Scientist: How does a small protein grip a surface where greasy, aromatic side chains lie among arginines and lysines? That is the problem posed by this site on the UPF0102 protein H9862_00275 from Akkermansia.

The target sequence is MHRWRCPWSSEETPDRRRLGRYGELVAASWLRARGMKVLRRNFRWGRSGELDLVCRDGDTLVFVEVKSLSTERFGAPSQHVDVRKRRMLRCGAVKWMSLLGWRVSFRFDVVEVTLAGGKRPQVTYCPHAFSLREGDVSRSSEPR

The starting minibinder, with 71 residues, is QEEPYTPRRIYQLVEASALAAEAGRDPERFLALVRARPDLGITRAEARRMLRVFAPEVSDEEIERLLDEFM

Computed backbone of the complex, before any changes:
Amino acid sequence: MHRWRCPWSSEETPDRRRLGRYGELVAASWLRARGMKVLRRNFRWGRSGELDLVCRDGDTLVFVEVKSLSTERFGAPSQHVDVRKRRMLRCGAVKWMSLLGWRVSFRFDVVEVTLAGGKRPQVTYCPHAFSLREGDVSRSSEPR
Amino acid sequence: QEEPYTPRRIYQLVEASALAAEAGRDPERFLALVRARPDLGITRAEARRMLRVFAPEVSDEEIERLLDEFM
Repeated sequence: MHRWRCPWSSEETPDRRRLGRYGELVAASWLRARGMKVLRRNFRWGRSGELDLVCRDGDTLVFVEVKSLSTERFGAPSQHVDVRKRRMLRCGAVKWMSLLGWRVSFRFDVVEVTLAGGKRPQVTYCPHAFSLREGDVSRSSEPR
Repeated sequence: QEEPYTPRRIYQLVEASALAAEAGRDPERFLALVRARPDLGITRAEARRMLRVFAPEVSDEEIERLLDEFM
């Protein structure tokens, strides 16, 4: 998979949607090479709870956020997922866990993919990037 | 204590959850999709749980009627 080249030229700037799609394909291939099974891509419950990748690592369900960057990097990779994005990921994960009856171990991972036109992708992997907050699951079966 | 899901069971339930998304909140469409996939081994209790998660506006009575028809 690392032999892939970005499907746009070095003079072309991809729109954000195209960048995100290619970054997700790269991330999925990279995670598979590390022994994960990619179960779903771009899974969404209506307008909220979108998840980039849903994977399995052994008996653990892994919710993966993919960060796609179109520029060359200086310094250390970003490890942060902003607060609003984490909230959305947690919402999506809670829906998945509710469908599964909460009988599966799970975690959140982040994969950062840097995509410069005409170059091979660069991947930075952050396993266990964050967790659910208190209260996210306390009464998942009990609405008001 | 309930037993953890096997990797195979995780696959089956994740696939069934994707059928729920495909059904677009339509419980009849969801159950038809599940019925077409007996390899997933979705139980009545699991189908009920999934319907309550993705189609919460459907009454319990209608859910049971649909389950009787499809499962």

Colleague: The binder lays helix 1 across the site, with helix 3 and its N-terminal loop also making contact. All structures and binding outcomes here are computed, with no experiment behind them. Each mutant is compared with the template, meaning the best design so far.

Scientist: Is I10E, in helix 1, a neutral change as far as binding goes?

Colleague: No, it is predicted to be highly detrimental. The isoleucine rests against the target's R56, D59 and V104, whereas the glutamate mutant has no reliably modelled placement. Perhaps burying a carboxylate near D59 and V104 costs more than R56 can repay.

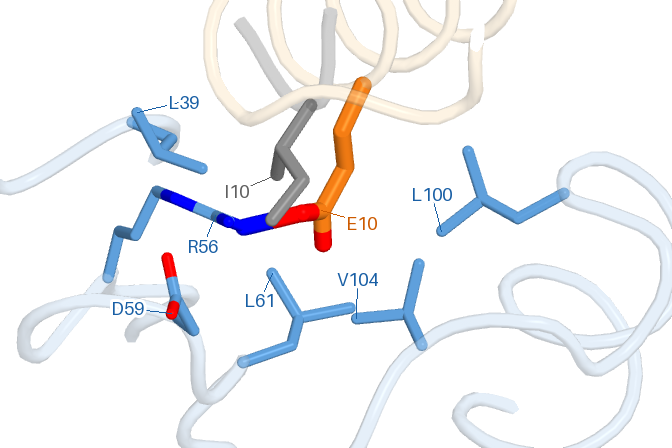
I10E near target L39, R56, D59, L61, L100 and V104, with the old side chain gray, the new one orange and target residues blue. Here and below, any dashes link polar atoms that lie close in one sampled model; the text counts only contacts that most of the models share.

Scientist: Would E2D, in the N-terminal loop, compromise the binder's hold?

Colleague: Unlikely; the predicted hold stays about the same. Glutamate forms a salt bridge with the target's R103, which the shorter aspartate only grazes. Binder A21 gains contact with target W45 elsewhere, but the bridge itself seems to contribute little.

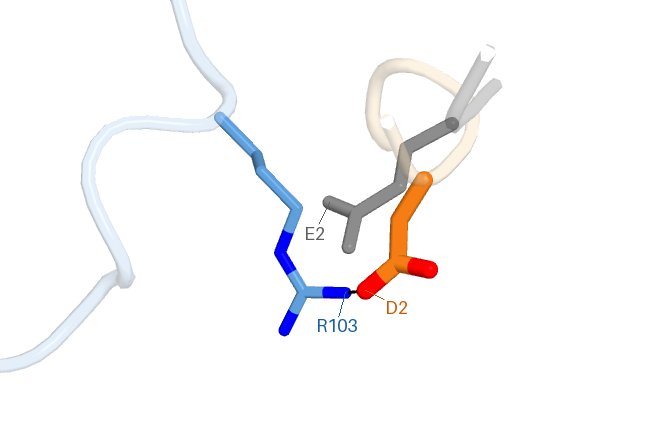
E2D beside the target's R103.

Scientist: Would S17I, in helix 1, disrupt binding?

Colleague: No, it greatly enhances predicted binding. Serine touches the target's W96, while isoleucine reaches F43, L99 and L100 as well. Binder R49 also settles against L100, although binder Y5 loses its hydrogen bond to that residue's backbone. The larger, nonpolar side chain probably fills a hydrophobic hollow that serine leaves partly empty. S17I joins the template.

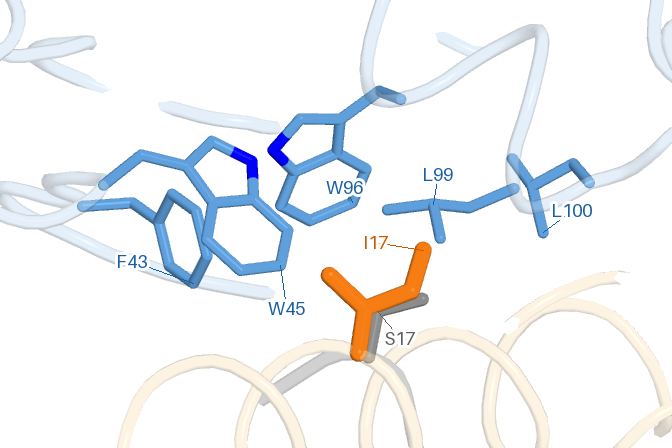
S17I among the target's F43, W45, W96, L99 and L100.

Scientist: Is M50L, in helix 3, neutral?

Colleague: No, predicted binding is far worse. Both side chains touch the target's L99, and binder F54 now does too. However, binder A20 and R25 lose target W45, and binder R49 loses L100. Branched leucine may fit less readily than flexible methionine, shifting its neighbours.

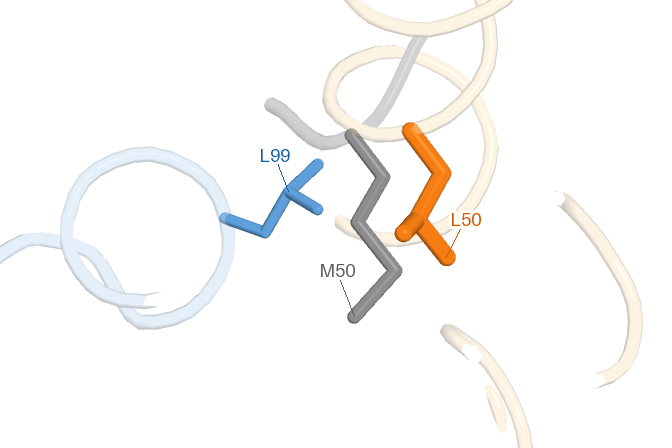
M50L next to the target's L99.

Scientist: Would V14I, in helix 1, weaken the hold?

Colleague: Yes, the hold is expected to weaken a great deal. Valine nestles against the target's L39, R40 and W96. Isoleucine keeps L39 and W96 but loses R40, while binder R25 and R49 come away from W45 and L100 respectively. I infer a snug space where even an extra methylene nudges the helix out of place.

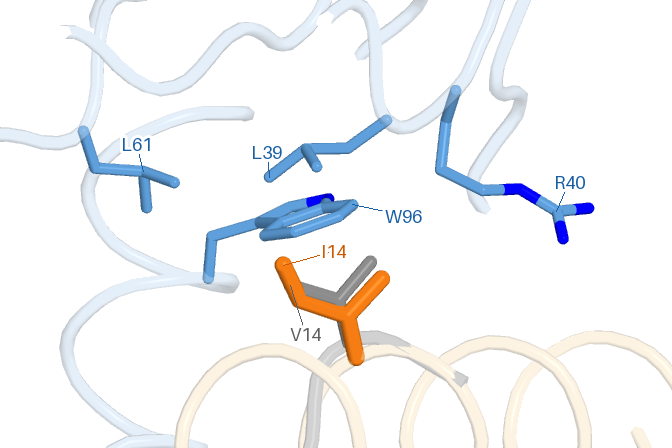
V14I with the target's L39, R40, L61 and W96.

Scientist: Does E15N, one residue along, disturb binding?

Colleague: Yes, predicted binding falls. Glutamate pairs with the target's R40 in a salt bridge, but the shorter, uncharged asparagine hardly reaches it. Binder Y5 also loses contact with target V104, and binder R49 with L100. The negative charge probably helps at this position.

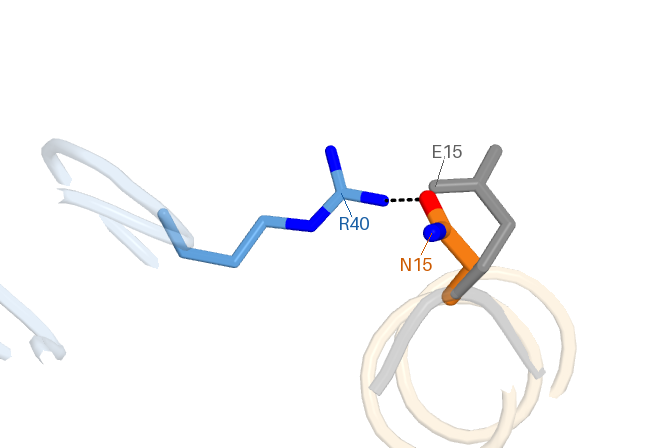
E15N beside the target's R40.

Scientist: Is P7D, early in helix 1, a neutral change?

Colleague: No, it is computed to be detrimental. Proline leans on the target's R56, and aspartate makes a salt bridge with it. Binder Y11 gains contact with target L39, and binder Y5 recovers its hydrogen bond to L100. But Y5 loses its backbone pairing with target R103, binder I10 leaves V104, and binder R25 leaves W45. Proline's rigidity may position the helix and preceding loop, which could matter more than a new charge pair.

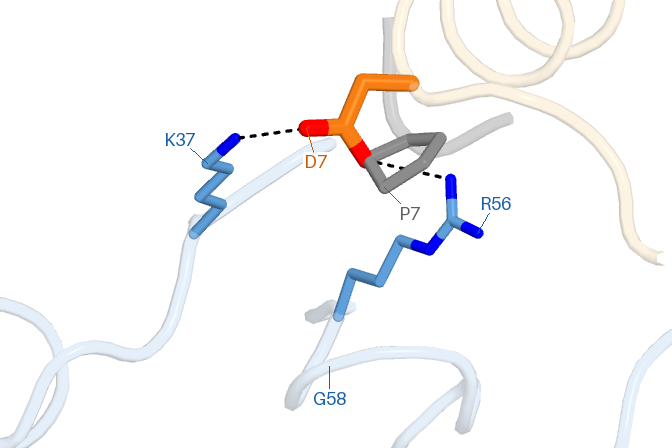
P7D near the target's K37, R56 and G58.

Scientist: Would E2L loosen the binder's grip?

Colleague: Probably not; the modelled grip is much the same. Leucine still lies against the target's R103 but cannot form glutamate's salt bridge. That fits an exposed charge pair being worth little, since water competes for both partners.

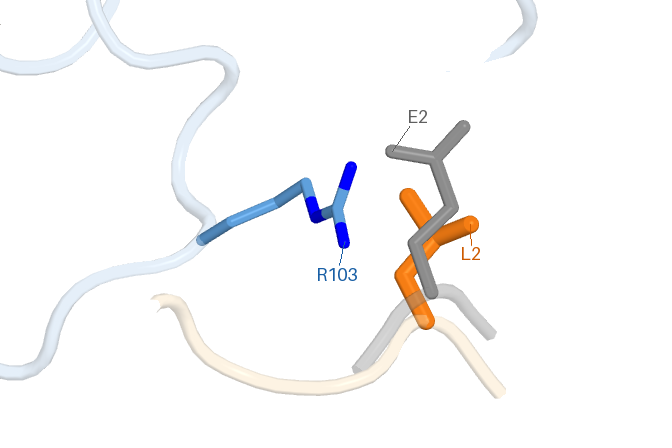
E2L alongside the target's R103.

Scientist: Would E2H disrupt binding?

Colleague: No, predicted binding looks undisturbed. Histidine gives up the salt bridge and merely brushes the target's R103. With aspartate, leucine and histidine all tolerated, this position seems to ask little of its side chain.

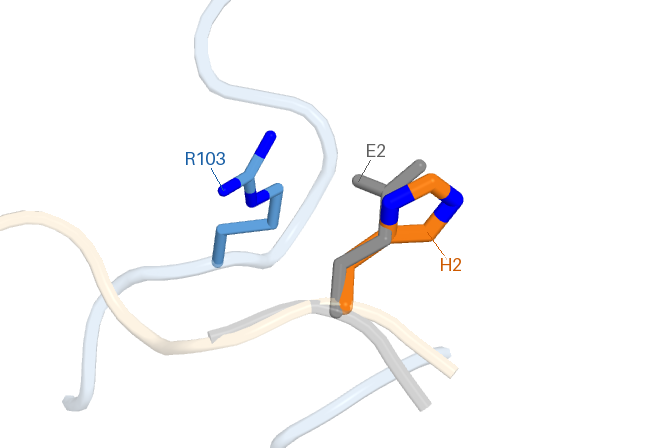
E2H near the target's R103.

Scientist: Is R49K, in helix 3, neutral for binding?

Colleague: No, the predicted loss is large. Arginine hydrogen-bonds to the backbone of the target's L99 and lies against L100 and G101, despite the like charge of R103 nearby. Lysine only skims S98, L99 and G101. Binder Y5 regains its bond to L100, but binder V53 loses S98 and binder R25 loses W45. Since the charge is unchanged, the reach and hydrogen-bonding geometry of arginine's flat guanidinium group are probably what count.

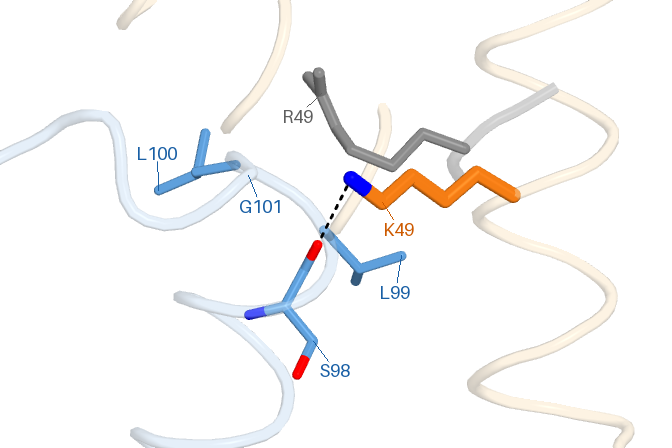
R49K beside the target's S98, L99, L100 and G101.

Scientist: Would F54V, also in helix 3, compromise the hold?

Colleague: Unlikely; the computed hold is about equal. Phenylalanine touches the target's W45, whereas valine has no consistent partner. Binder R25 also loses W45, while binder V53 picks up target K95. The ring appears dispensable, and losing the R25 contact, as several weaker mutants do, need not be harmful by itself.

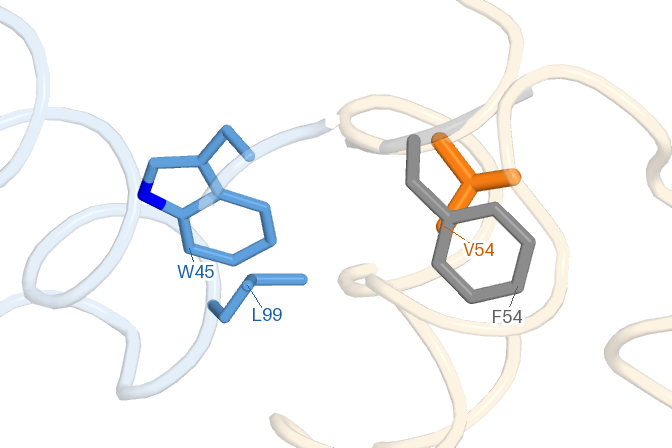
F54V with the target's W45 and L99.

Scientist: Would I17Y interfere with binding?

Colleague: Yes, predicted binding is severely disrupted. Isoleucine fits among the target's F43, W96, L99 and L100, but with tyrosine no trustworthy arrangement of the complex emerges. The hollow that serine seems to underfill is presumably too tight for a rigid ring tipped with a hydroxyl.

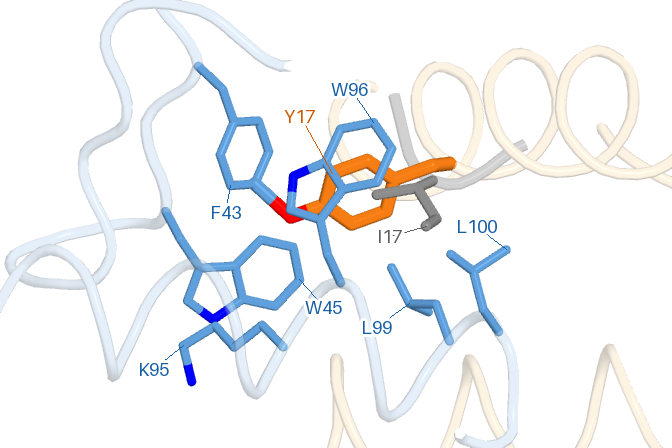
I17Y amid the target's F43, W45, K95, W96, L99 and L100.

Scientist: Is M50Q a neutral change?

Colleague: No, it is predicted to be detrimental, though less so than leucine. Glutamine touches the target's L99 just as methionine does, so the contacts don't explain the drop. Possibly the position wants both an unbranched shape and a nonpolar surface, and each replacement supplies only one.

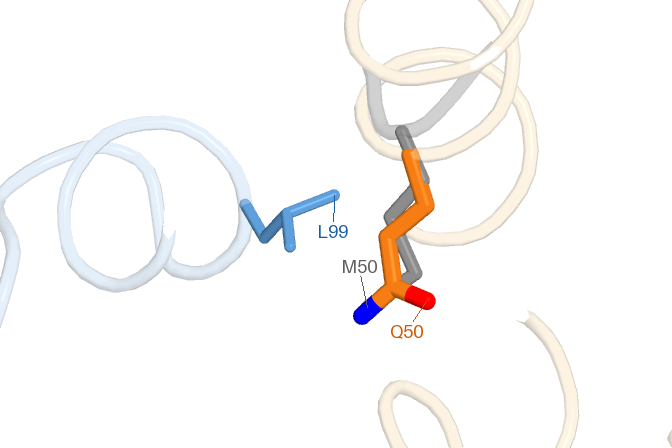
M50Q against the target's L99.

Scientist: Would Y11D, in helix 1, compromise the hold?

Colleague: Unlikely; the hold is predicted to tighten. Tyrosine scarcely meets the target's L39, whereas aspartate sits against K37 and R56 and forms salt bridges with both. Unlike the acids at binder positions 7 and 10, this one replaces a side chain doing little at the interface, which may be why the charge pays off. Y11D is carried into the template.

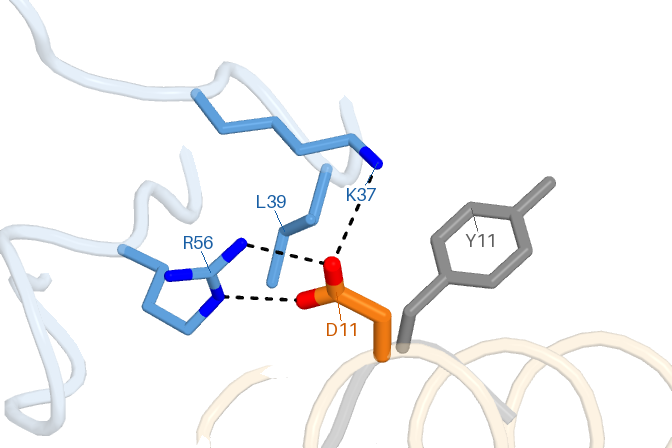
Y11D near the target's K37, L39 and R56.

Scientist: Would E3L, in the N-terminal loop, disrupt binding?

Colleague: No, modelled binding is about the same. This residue hydrogen-bonds to the target's R103 through its backbone, which leucine does just as glutamate does.

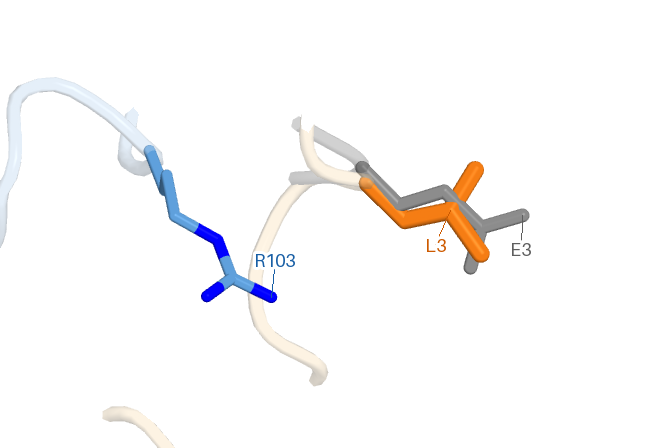
E3L beside the target's R103.

Scientist: And is E3Y neutral?

Colleague: Yes, roughly neutral in the prediction. Tyrosine makes only glancing contact with the target's R103, and the backbone hydrogen bond is gone. Apparently even that bond matters little.

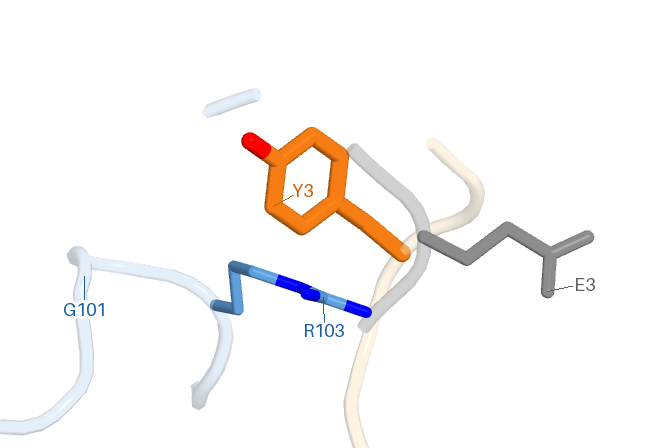
E3Y near the target's G101 and R103.

Scientist: Which design comes out best overall?

Colleague: The one carrying S17I and Y11D. Its interface is confidently modelled, and its predicted binding is far better than the starting design's.

Its sequence is QEEPYTPRRIDQLVEAIALAAEAGRDPERFLALVRARPDLGITRAEARRMLRVFAPEVSDEEIERLLDEFM

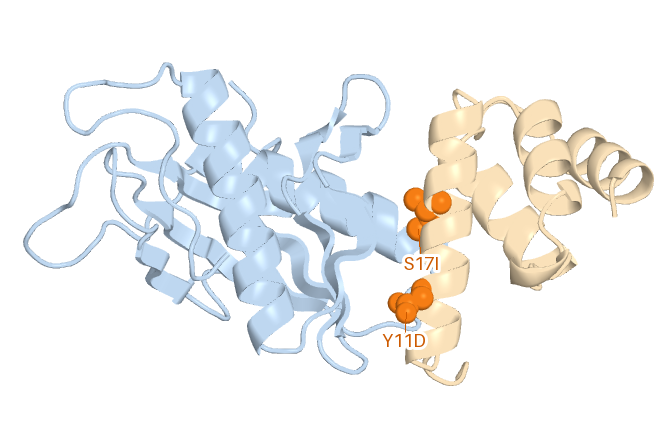
The whole final complex, with the target pale blue, the binder pale orange and the side chains that differ from the start as orange spheres.

Scientist: So what does this target want from a binder?

Colleague: The predictions favor closely fitted hydrophobic side chains along helix 1: isoleucine at 17 among the target's F43, W45, W96, L99 and L100, valine at 14 against L39, R40 and W96, and isoleucine at 10 by R56, D59 and V104. In helix 3 they favor methionine at 50 against target L99 and arginine at 49 bonding to that residue's backbone.

They also favor proline at binder position 7 and aspartate at 11, facing target K37 and R56. Glutamate is preferred to asparagine at 15, although its bridge to target R40 is not evident in the final model. Binder positions 2, 3 and 54 tolerate the changes tried.

The things to avoid are extra bulk at 14, a tyrosine-sized ring at 17, acids at 7 or 10, and seemingly conservative swaps at 49 and 50. On this basic surface, the predictions favor adding negative charge where it reaches a partner without displacing a side chain that already fits.